Designing a minibinder against an AMP-binding enzyme C-terminal domain

A proline in a short loop marks one side of this site on an AMP-binding enzyme C-terminal domain-containing protein from Bilateria. Beside it, two target helices present a mixture of nonpolar and polar side chains. The starting design was a 63-residue minibinder with two helices, the first of which lay across this surface. All structures and binding changes described here came from computer prediction, not from laboratory measurement.

Target sequence: MFPDRKKDLVKLQFGEYVSLGKVESELKACPLVDNICVYADPTKDNCVAIVSPVQQNLEELASSLGKTDLRLEKLCLDDDISKAVLKMLINVGKKARLEKFEFPSRVHLTSERWTPESDLVTAAFKLKRKIIQNRYQEDINRMYS

Starting binder sequence: DKKQKKKKKLKKKLLFLILLLDFYKDLLLNFKDYPKDKKKKIKKKYKIAKKKIKILKKEIKKL

Modelled complex:
């Protein structure tokens, strides 16, 4: 995918522009994030994020919430876990001085690894944004509902 | 080179511990309805994370 290009710039409902690549790059500094794809619906006033987490760090966060001995797949489905990850992304984004409309309003965690073999990233590990969007369309719809 | 790689690894670990510390602080301040036993466990984790951050900062400084 192509960060900071014209098609990666989305105008939200009230006129603010979100650079998907900028937000992804800043939030990828979060130690919970292995990979992140930001999606913005131009008919909405917010964006959402799909995160492939670093398993060891997600397990440590989950332990803080009393959620131990669960497989990664179950951790990614847990609403308390996704809310905690969002809080940490917001903390990282505040330190990066992101604007309020640049923070994802919701996050979807996936246990799927994003590799060239999965066709979600290129051989150079650039996001295949359209393919990721299609793969997670139901989750994107849910995050906006 | 080896020292720079180790320093970078330790700084990443430090960032995660700082984020965890802020998260535990928020849990203790904003979730007054937590059962007493859960609050005690989170408070213990907060203290441990604070100690780890102290030790890690000293370790990074030596590099």
């Amino acid at each position: 995918m192509f960060p900071d290009r014209k098609k990666d710039l989305v105008k939200l409902q009230f006129g603010e522009y979100v650079s998907l690549g900028k937000v992804e790059s800043e939030l990828k500094a979060c130690p919970l994030v292995d990979n992140i794809c930001v999606y913005a619906d131009p008919t909405k006033d917010n964006c959402v994020a799909i995160v492939s987490p670093v398993q060891q760090n997600l397990e440590e966060l989950a332990s803080s919430l009393g959620k131990t001995d669960l497989r990664l797949e179950k951790l990614c489905l847990d609403d308390d876990i996704s809310k905690a990850v969002l809080k940490m992304l917001i903390n990282v984004g505040k330190k990066a001085r992101l604007e309020k409309f640049e923070f994802p309003s919701r996050v979807h965690l996936t246990s799927e690894r994003w590799t060239p073999e999965s066709d979600l990233v290129t051989a150079a590990f650039k996001l295949k944004r359209k393919i990721i969007q299609n793969r997670y369309q139901e989750d994107i719809n849910r995050m906006y509902s | 080179d080896k020292k720079q790689k180790k320093k970078k690894k330790l700084k990443k670990k430090l960032l995660f511990l700082i984020l965890l510390l802020d998260f535990y602080k928020d849990l203790l301040l904003n979730f007054k309805d937590y059962p007493k036993d859960k609050k005690k466990k989170i408070k213990k984790k907060y203290k441990i994370a604070k100690k780890k951050i102290k030790i890690l900062k000293k370790e990074i400084k030596k590099l």

In each round, a script made substitutions in the parent, the leading design at that point, and the variant was compared with it.

Round 1 made L15M/L20K in the binder's first helix. Leu15 had rested on the target's Pro31, and Leu20 against its Glu60, Leu61 and Met88. The pair was predicted to be severely damaging and was dropped. The variant could not be placed reliably on the target. Pushing a charged lysine against Leu61 and Met88 was a plausible cause, although the substitutions were not separated.

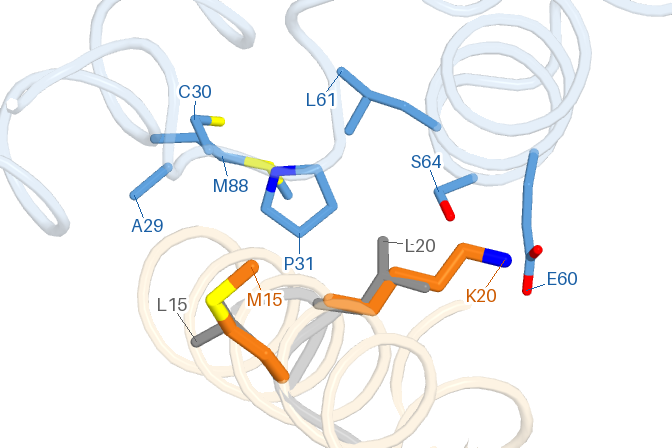
L15M/L20K is laid onto the earlier pose near target Pro31, Glu60, Leu61 and Met88, with old side chains gray, new ones orange and target residues blue. Here and below, any dashes link polar atoms that lie close in one sampled model; the text counts only contacts that most of the models share.

Round 2 tried Y24K, also in the first helix, where the tyrosine lay against target Ser64 and hydrogen-bonded to it. The variant was predicted to bind more weakly, so Tyr24 stayed. No trustworthy pose emerged, but a flexible, charged chain may have covered this spot less well than an uncharged ring.

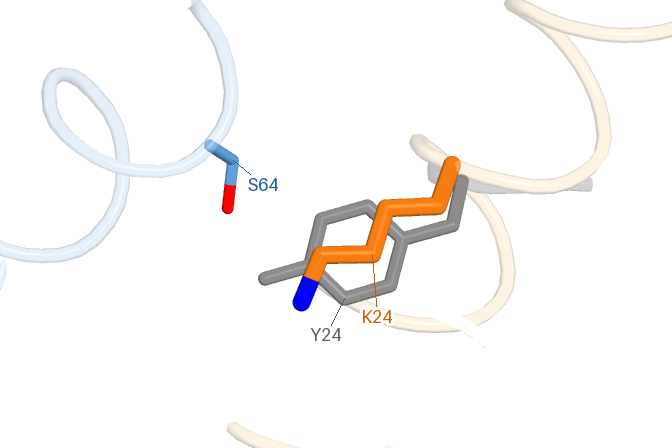
Y24K is shown with target Ser64.

In round 3, L19Y replaced a first-helix leucine nestled among target Pro31, Met88, Asn91 and Val92. It underperformed in silico and was set aside. Its placement was uncertain; perhaps the long, rigid aromatic side chain did not fit a space that had accommodated leucine.

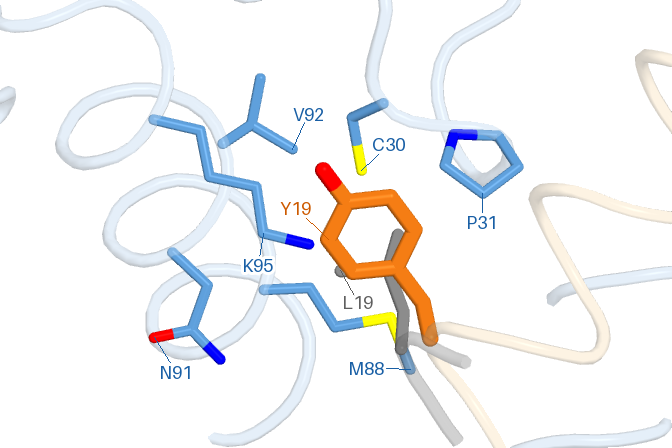
L19Y is shown among target Pro31, Met88, Asn91 and Val92.

Round 4 combined L19G/I42V, removing that same leucine side chain and shortening a second-helix isoleucine that only grazed target Ser64. This variant was much less likely to bind, by the model, and was discarded. It had no dependable pose. Glycine offers no side chain for packing and tends to destabilize helices, making it the likelier culprit, though I42V was not tested alone.

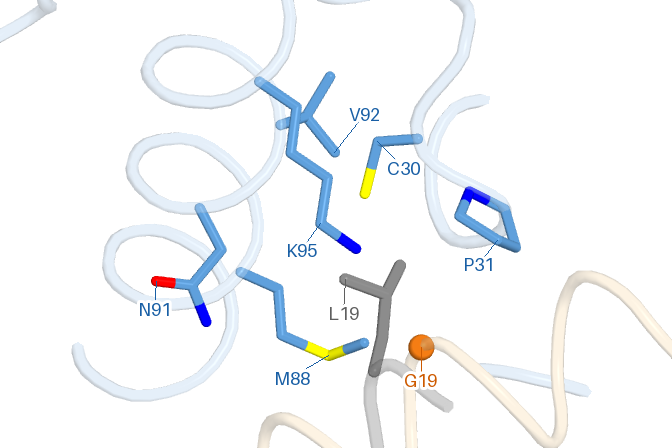
L19G is shown with target Pro31, Met88, Asn91 and Val92.

Round 5 brought L15E/L19V, changing both leucines that touched target Pro31. The combination was predicted to weaken binding, and the starting design remained the parent. Glu15 hardly reached Pro31, while Val19 kept Pro31 and Met88 but lost Asn91 and Val92. Binder Asp22 gained a salt bridge to target Lys95 and Asp26 a hydrogen bond to Asn91, but Leu20 left Glu60 and Lys45 lost its bonds to Ser63. The new polar contacts apparently could not make up for the losses.

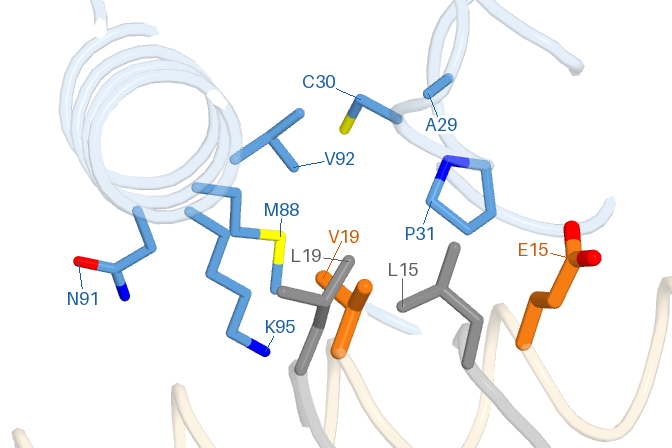
L15E/L19V is shown near target Pro31, Met88, Asn91 and Val92.

Round 6 made K12R at a first-helix lysine that just brushed target Pro31. The substitution was predicted to be advantageous, and the variant became the parent. Arg12 settled against Pro31 and hydrogen-bonded to the backbone of target Cys30 and Val33, although binder Lys45 lost its bond to the Ser63 backbone. Both side chains are positive, so the gain probably came from arginine's flat guanidinium group, which can donate hydrogen bonds in several directions to a loop's exposed carbonyls.

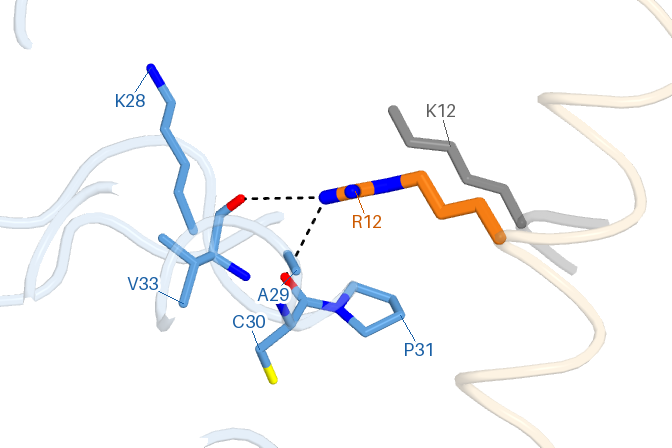
K12R is shown beside target Cys30, Pro31 and Val33.

Round 7 paired K13R/K52Q, one in each helix, at lysines with no lasting target contact. The variant was predicted to bind more tightly and was carried forward. Arg13 formed a salt bridge with target Glu60, whereas Gln52 stayed clear of the target. The new ion pair was the natural explanation, but a contribution from Gln52 could not be excluded.

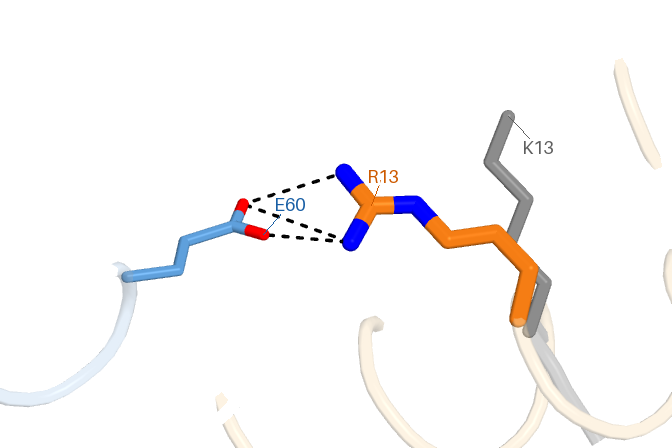
K13R is shown with target Glu60.

Round 8 tested F16D. In the first helix, Phe16 spanned the target's loop residues Pro31 and Leu32 and its helical residues Asn57 and Glu60. By the model, the variant was less likely to bind, and Phe16 was retained. The binder adopted a different pose, with Asp16 only skimming target Ala29. A short carboxylate presumably could not replace the ring's broad nonpolar surface, and Glu60 may have repelled it.

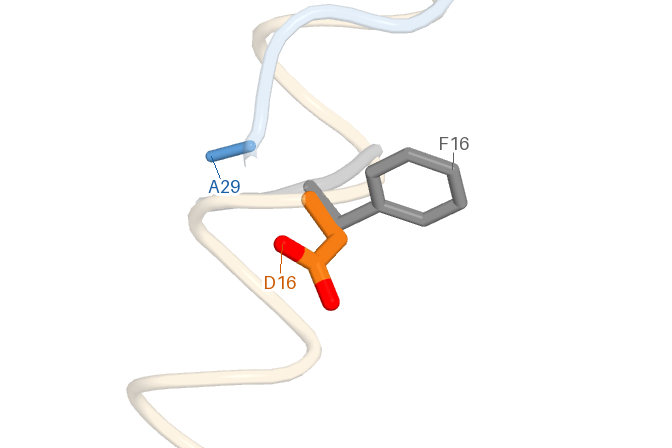
F16D is shown near target Ala29, with the old binder laid onto the new pose.

Round 9 introduced F23Y/K45S. Phe23, in the first helix, sat among target Leu61, Leu65, Ala84, Lys87 and Met88, while Lys45, in the second, leaned on Ser64. The pair outperformed the parent in silico and replaced it. Tyr23 kept the same neighbours, Ser45 touched Ser64 only lightly, and binder Lys41 came to rest on target Gly66. A smaller residue at 45 may have let the second helix settle, but the contacts did not show which substitution mattered.

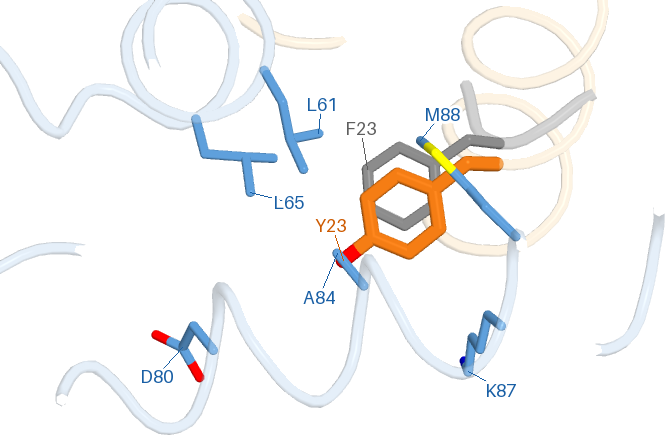
F23Y is shown among target Leu61, Leu65, Ala84, Lys87 and Met88.

Round 10 made R12A/L20F. Arg12 had been touching target Pro31 and bonding to the Cys30 backbone, and Leu20 lay against Leu61 and Met88. Binding was predicted to be far weaker, so neither substitution was kept. The model found no convincing pose. Alanine could not supply arginine's hydrogen bonding, and phenylalanine may have crowded the interface; either or both could have been responsible.

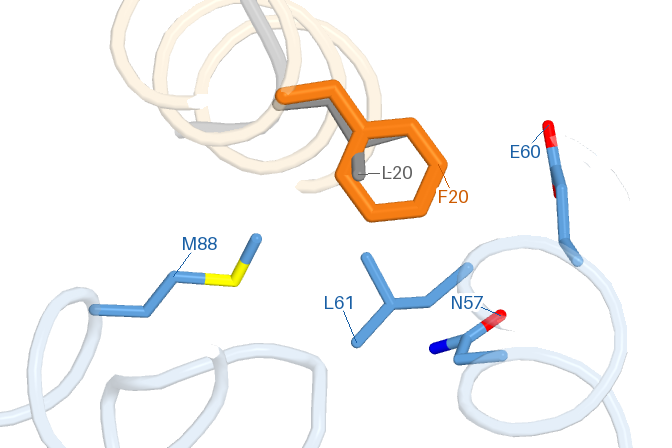
L20F is shown with target Asn57, Glu60, Leu61 and Met88.

In round 11, K62A changed a lysine near the end of the second helix, away from the interface. It was predicted to be tolerated, with no advantage, and the parent stood. Ala62 made no contact either, which probably explained the indifference.

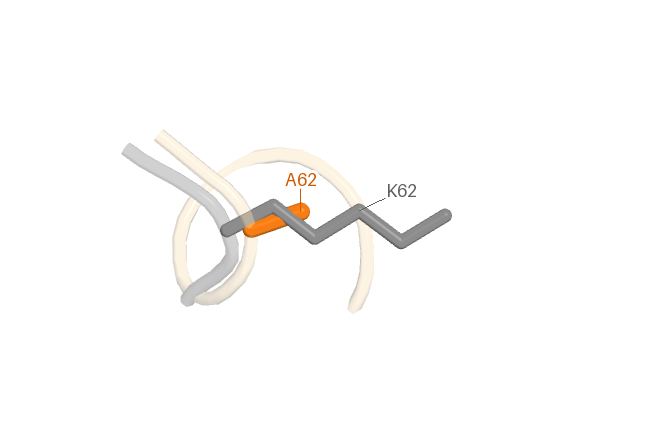
K62A is shown, with no target residue close enough to draw.

Round 12 tried K41I at the second-helix lysine resting on target Gly66. This was predicted to strengthen binding, and Ile41 passed into the new parent. It still covered Gly66, while binder Tyr24 gained contact with target Leu65, Ser45 sat more closely against Ser64, and Tyr23 lost Leu61. Glycine leaves its backbone exposed, and a compact nonpolar side chain may have suited that surface better than a mobile, charged one.

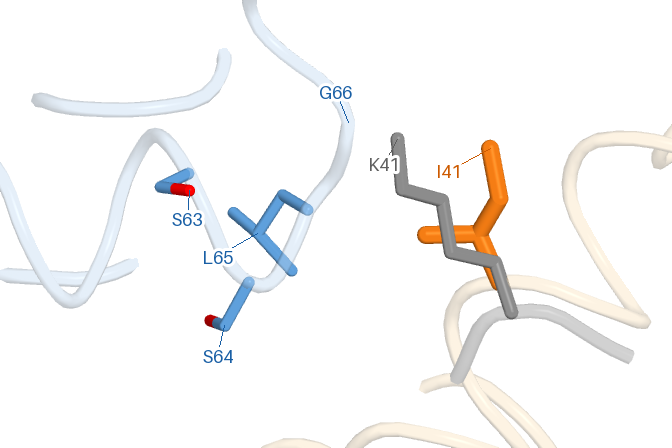
K41I is shown beside target Ser64, Leu65 and Gly66.

Round 13 made L20Q, at a leucine that by then lay against target Leu61. Predicted binding was essentially unchanged, and Leu20 was kept. Gln20 hydrogen-bonded to target Glu60 and touched Met88, apparently an even trade. The position could therefore accept an uncharged polar residue of roughly leucine's size.

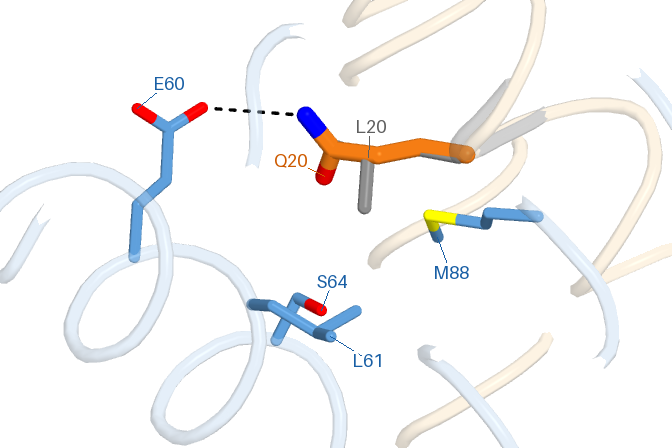
L20Q is shown with target Glu60, Leu61, Ser64 and Met88.

Round 14 tested L19F, with the parent's leucine contacting target Met88, Asn91 and Val92. The variant underperformed badly in silico and was rejected. Phe19 touched Pro31 and Val92 but not Met88 or Asn91. Binder Arg12 lost its hold on Cys30 and Pro31, and Asp22 its bond to Asn91, although Tyr23 regained Leu61 and Asp26 met Lys87. The ring seemed to displace the helix. With larger and smaller replacements both faring poorly, position 19 appeared to depend on leucine's size and shape.

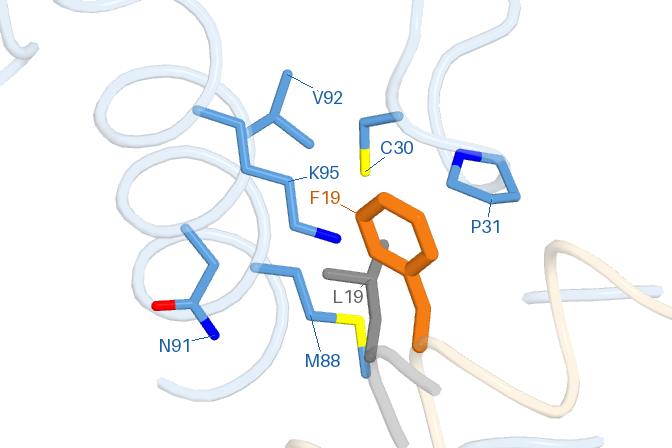
L19F is shown among target Pro31, Met88, Asn91 and Val92.

Round 15 combined Y23H/Y24E. Tyr23 lay against target Leu65, Ala84, Lys87 and Met88, while Tyr24 covered Ser64 and Leu65 and hydrogen-bonded to Ser64. The pair was predicted to be damaging and was not adopted. His23 retained only Ala84 and Lys87, and Glu24 only the hydrogen bond. Among other shifts, binder Leu19 traded Val92 for Pro31, Leu20 traded Leu61 for Ser64, and Ser45 lost a bond to the Ser64 backbone. Reduced nonpolar coverage of Leu65 and Met88 was the likely cost.

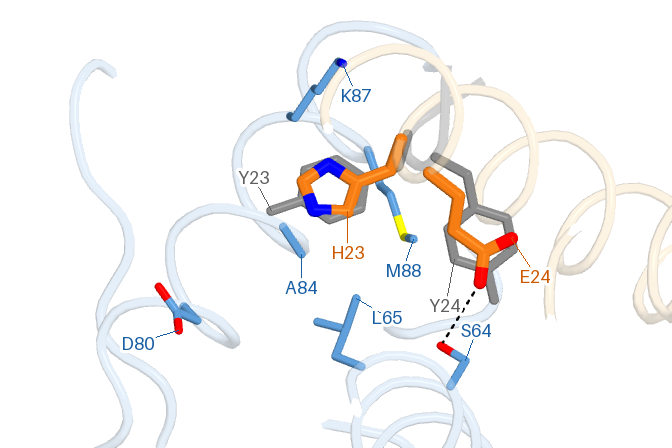
Y23H/Y24E is shown near target Ser64, Leu65, Ala84, Lys87 and Met88.

Round 16 made K47H, at a second-helix lysine that did not engage the target. The variant performed about as well in silico as the parent, which was retained. His47 likewise stayed out of the interface, so little effect was to be expected.

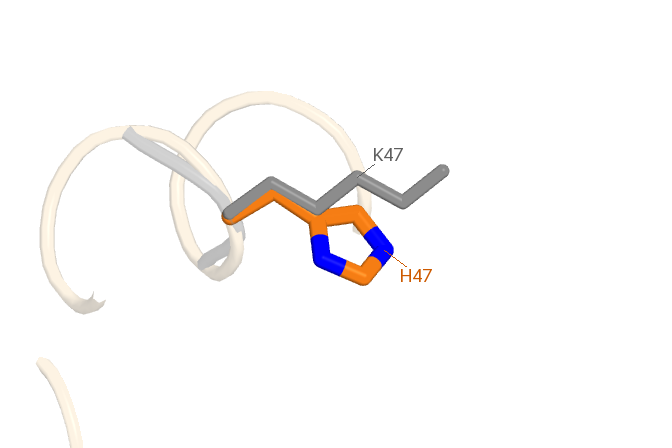
K47H is shown, with no target residue within drawing range.

Round 17 paired Y24L/D37K, replacing the tyrosine on target Ser64 and Leu65 and a second-helix aspartate with no stable contact. Together they were predicted to be neutral and were not carried forward. Leu24 only brushed those target residues, and Lys37 found no partner. Binder Leu20 moved from Leu61 to Ser64, and Tyr23 lost Met88. The hydrogen bond from Tyr24 thus seemed dispensable, and the earlier trouble with lysine and glutamate there may have reflected their charge.

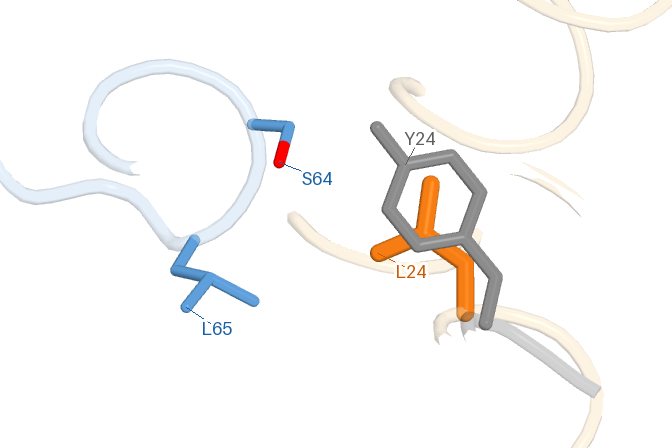
Y24L is shown beside target Ser64 and Leu65.

Round 18 tried L15M/D22N in the first helix, where Leu15 touched target Pro31 and Asp22 hydrogen-bonded to Asn91. The variant was about as likely to bind, by the model, and the parent was unchanged. Met15 reached both Ala29 and Pro31, binder Leu19 regained Pro31, and Asn22 made only slight contact with Asn91. Extra packing may have offset the lost bond. Methionine's acceptability here also pointed toward L20K as the problem in round 1.

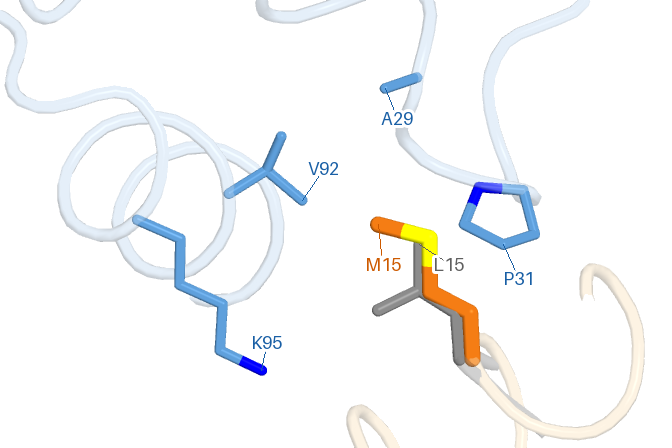
L15M is shown with target Ala29, Pro31, Val92 and Lys95.

Round 19 made K43R at a second-helix lysine lacking any persistent target contact. It was predicted to leave binding much the same and was not kept. Arg43 also found no partner, suggesting that arginine helped only where it had something to reach.

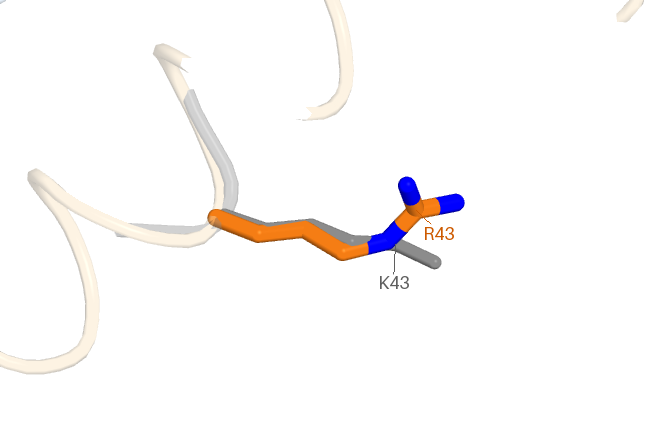
K43R is shown, with no target residue near enough to appear.

The best design overall was the parent from round 12, carrying K12R/K13R/F23Y/K41I/K45S/K52Q. It was predicted to bind far more tightly than the starting design, and its interface was modelled with confidence.

Final binder sequence: DKKQKKKKKLKRRLLFLILLLDYYKDLLLNFKDYPKDKKKIIKKSYKIAKKQIKILKKEIKKL

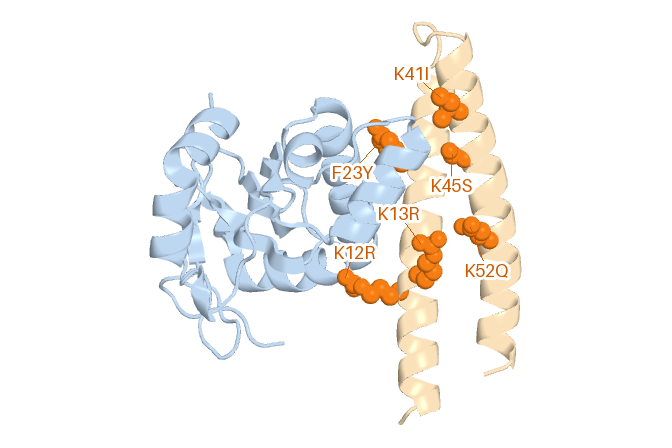
The whole final complex is shown with the target pale blue, the binder pale orange and side chains that differ from the start as orange spheres.

For this target, the predictions favored a largely nonpolar face on the binder's first helix. Its core was phenylalanine at 16 against target Pro31, Leu32, Asn57 and Glu60, leucine at 19 against Met88, Asn91 and Val92, and a large aromatic residue at 23 against Leu65, Ala84, Lys87 and Met88. Around these, position 15 accepted leucine or methionine, 20 leucine or glutamine, and 24 tyrosine or leucine.

At the edges, they favored arginine at 12 for the target's loop backbone and, less certainly, arginine at 13 for Glu60. Position 22 could be aspartate or asparagine beside Asn91. On the second helix, isoleucine at 41 suited Gly66, and serine at 45 fitted beside Ser64, while changes at 43, 47 and 62 made little difference. The predictions argued against enlarging or shrinking Leu19 and against aspartate at 16 or lysine at 24. On the weaker evidence of paired substitutions, they also disfavored charge at 15 or 20, glutamate at 24, a ring at 20, histidine at 23 and alanine at 12.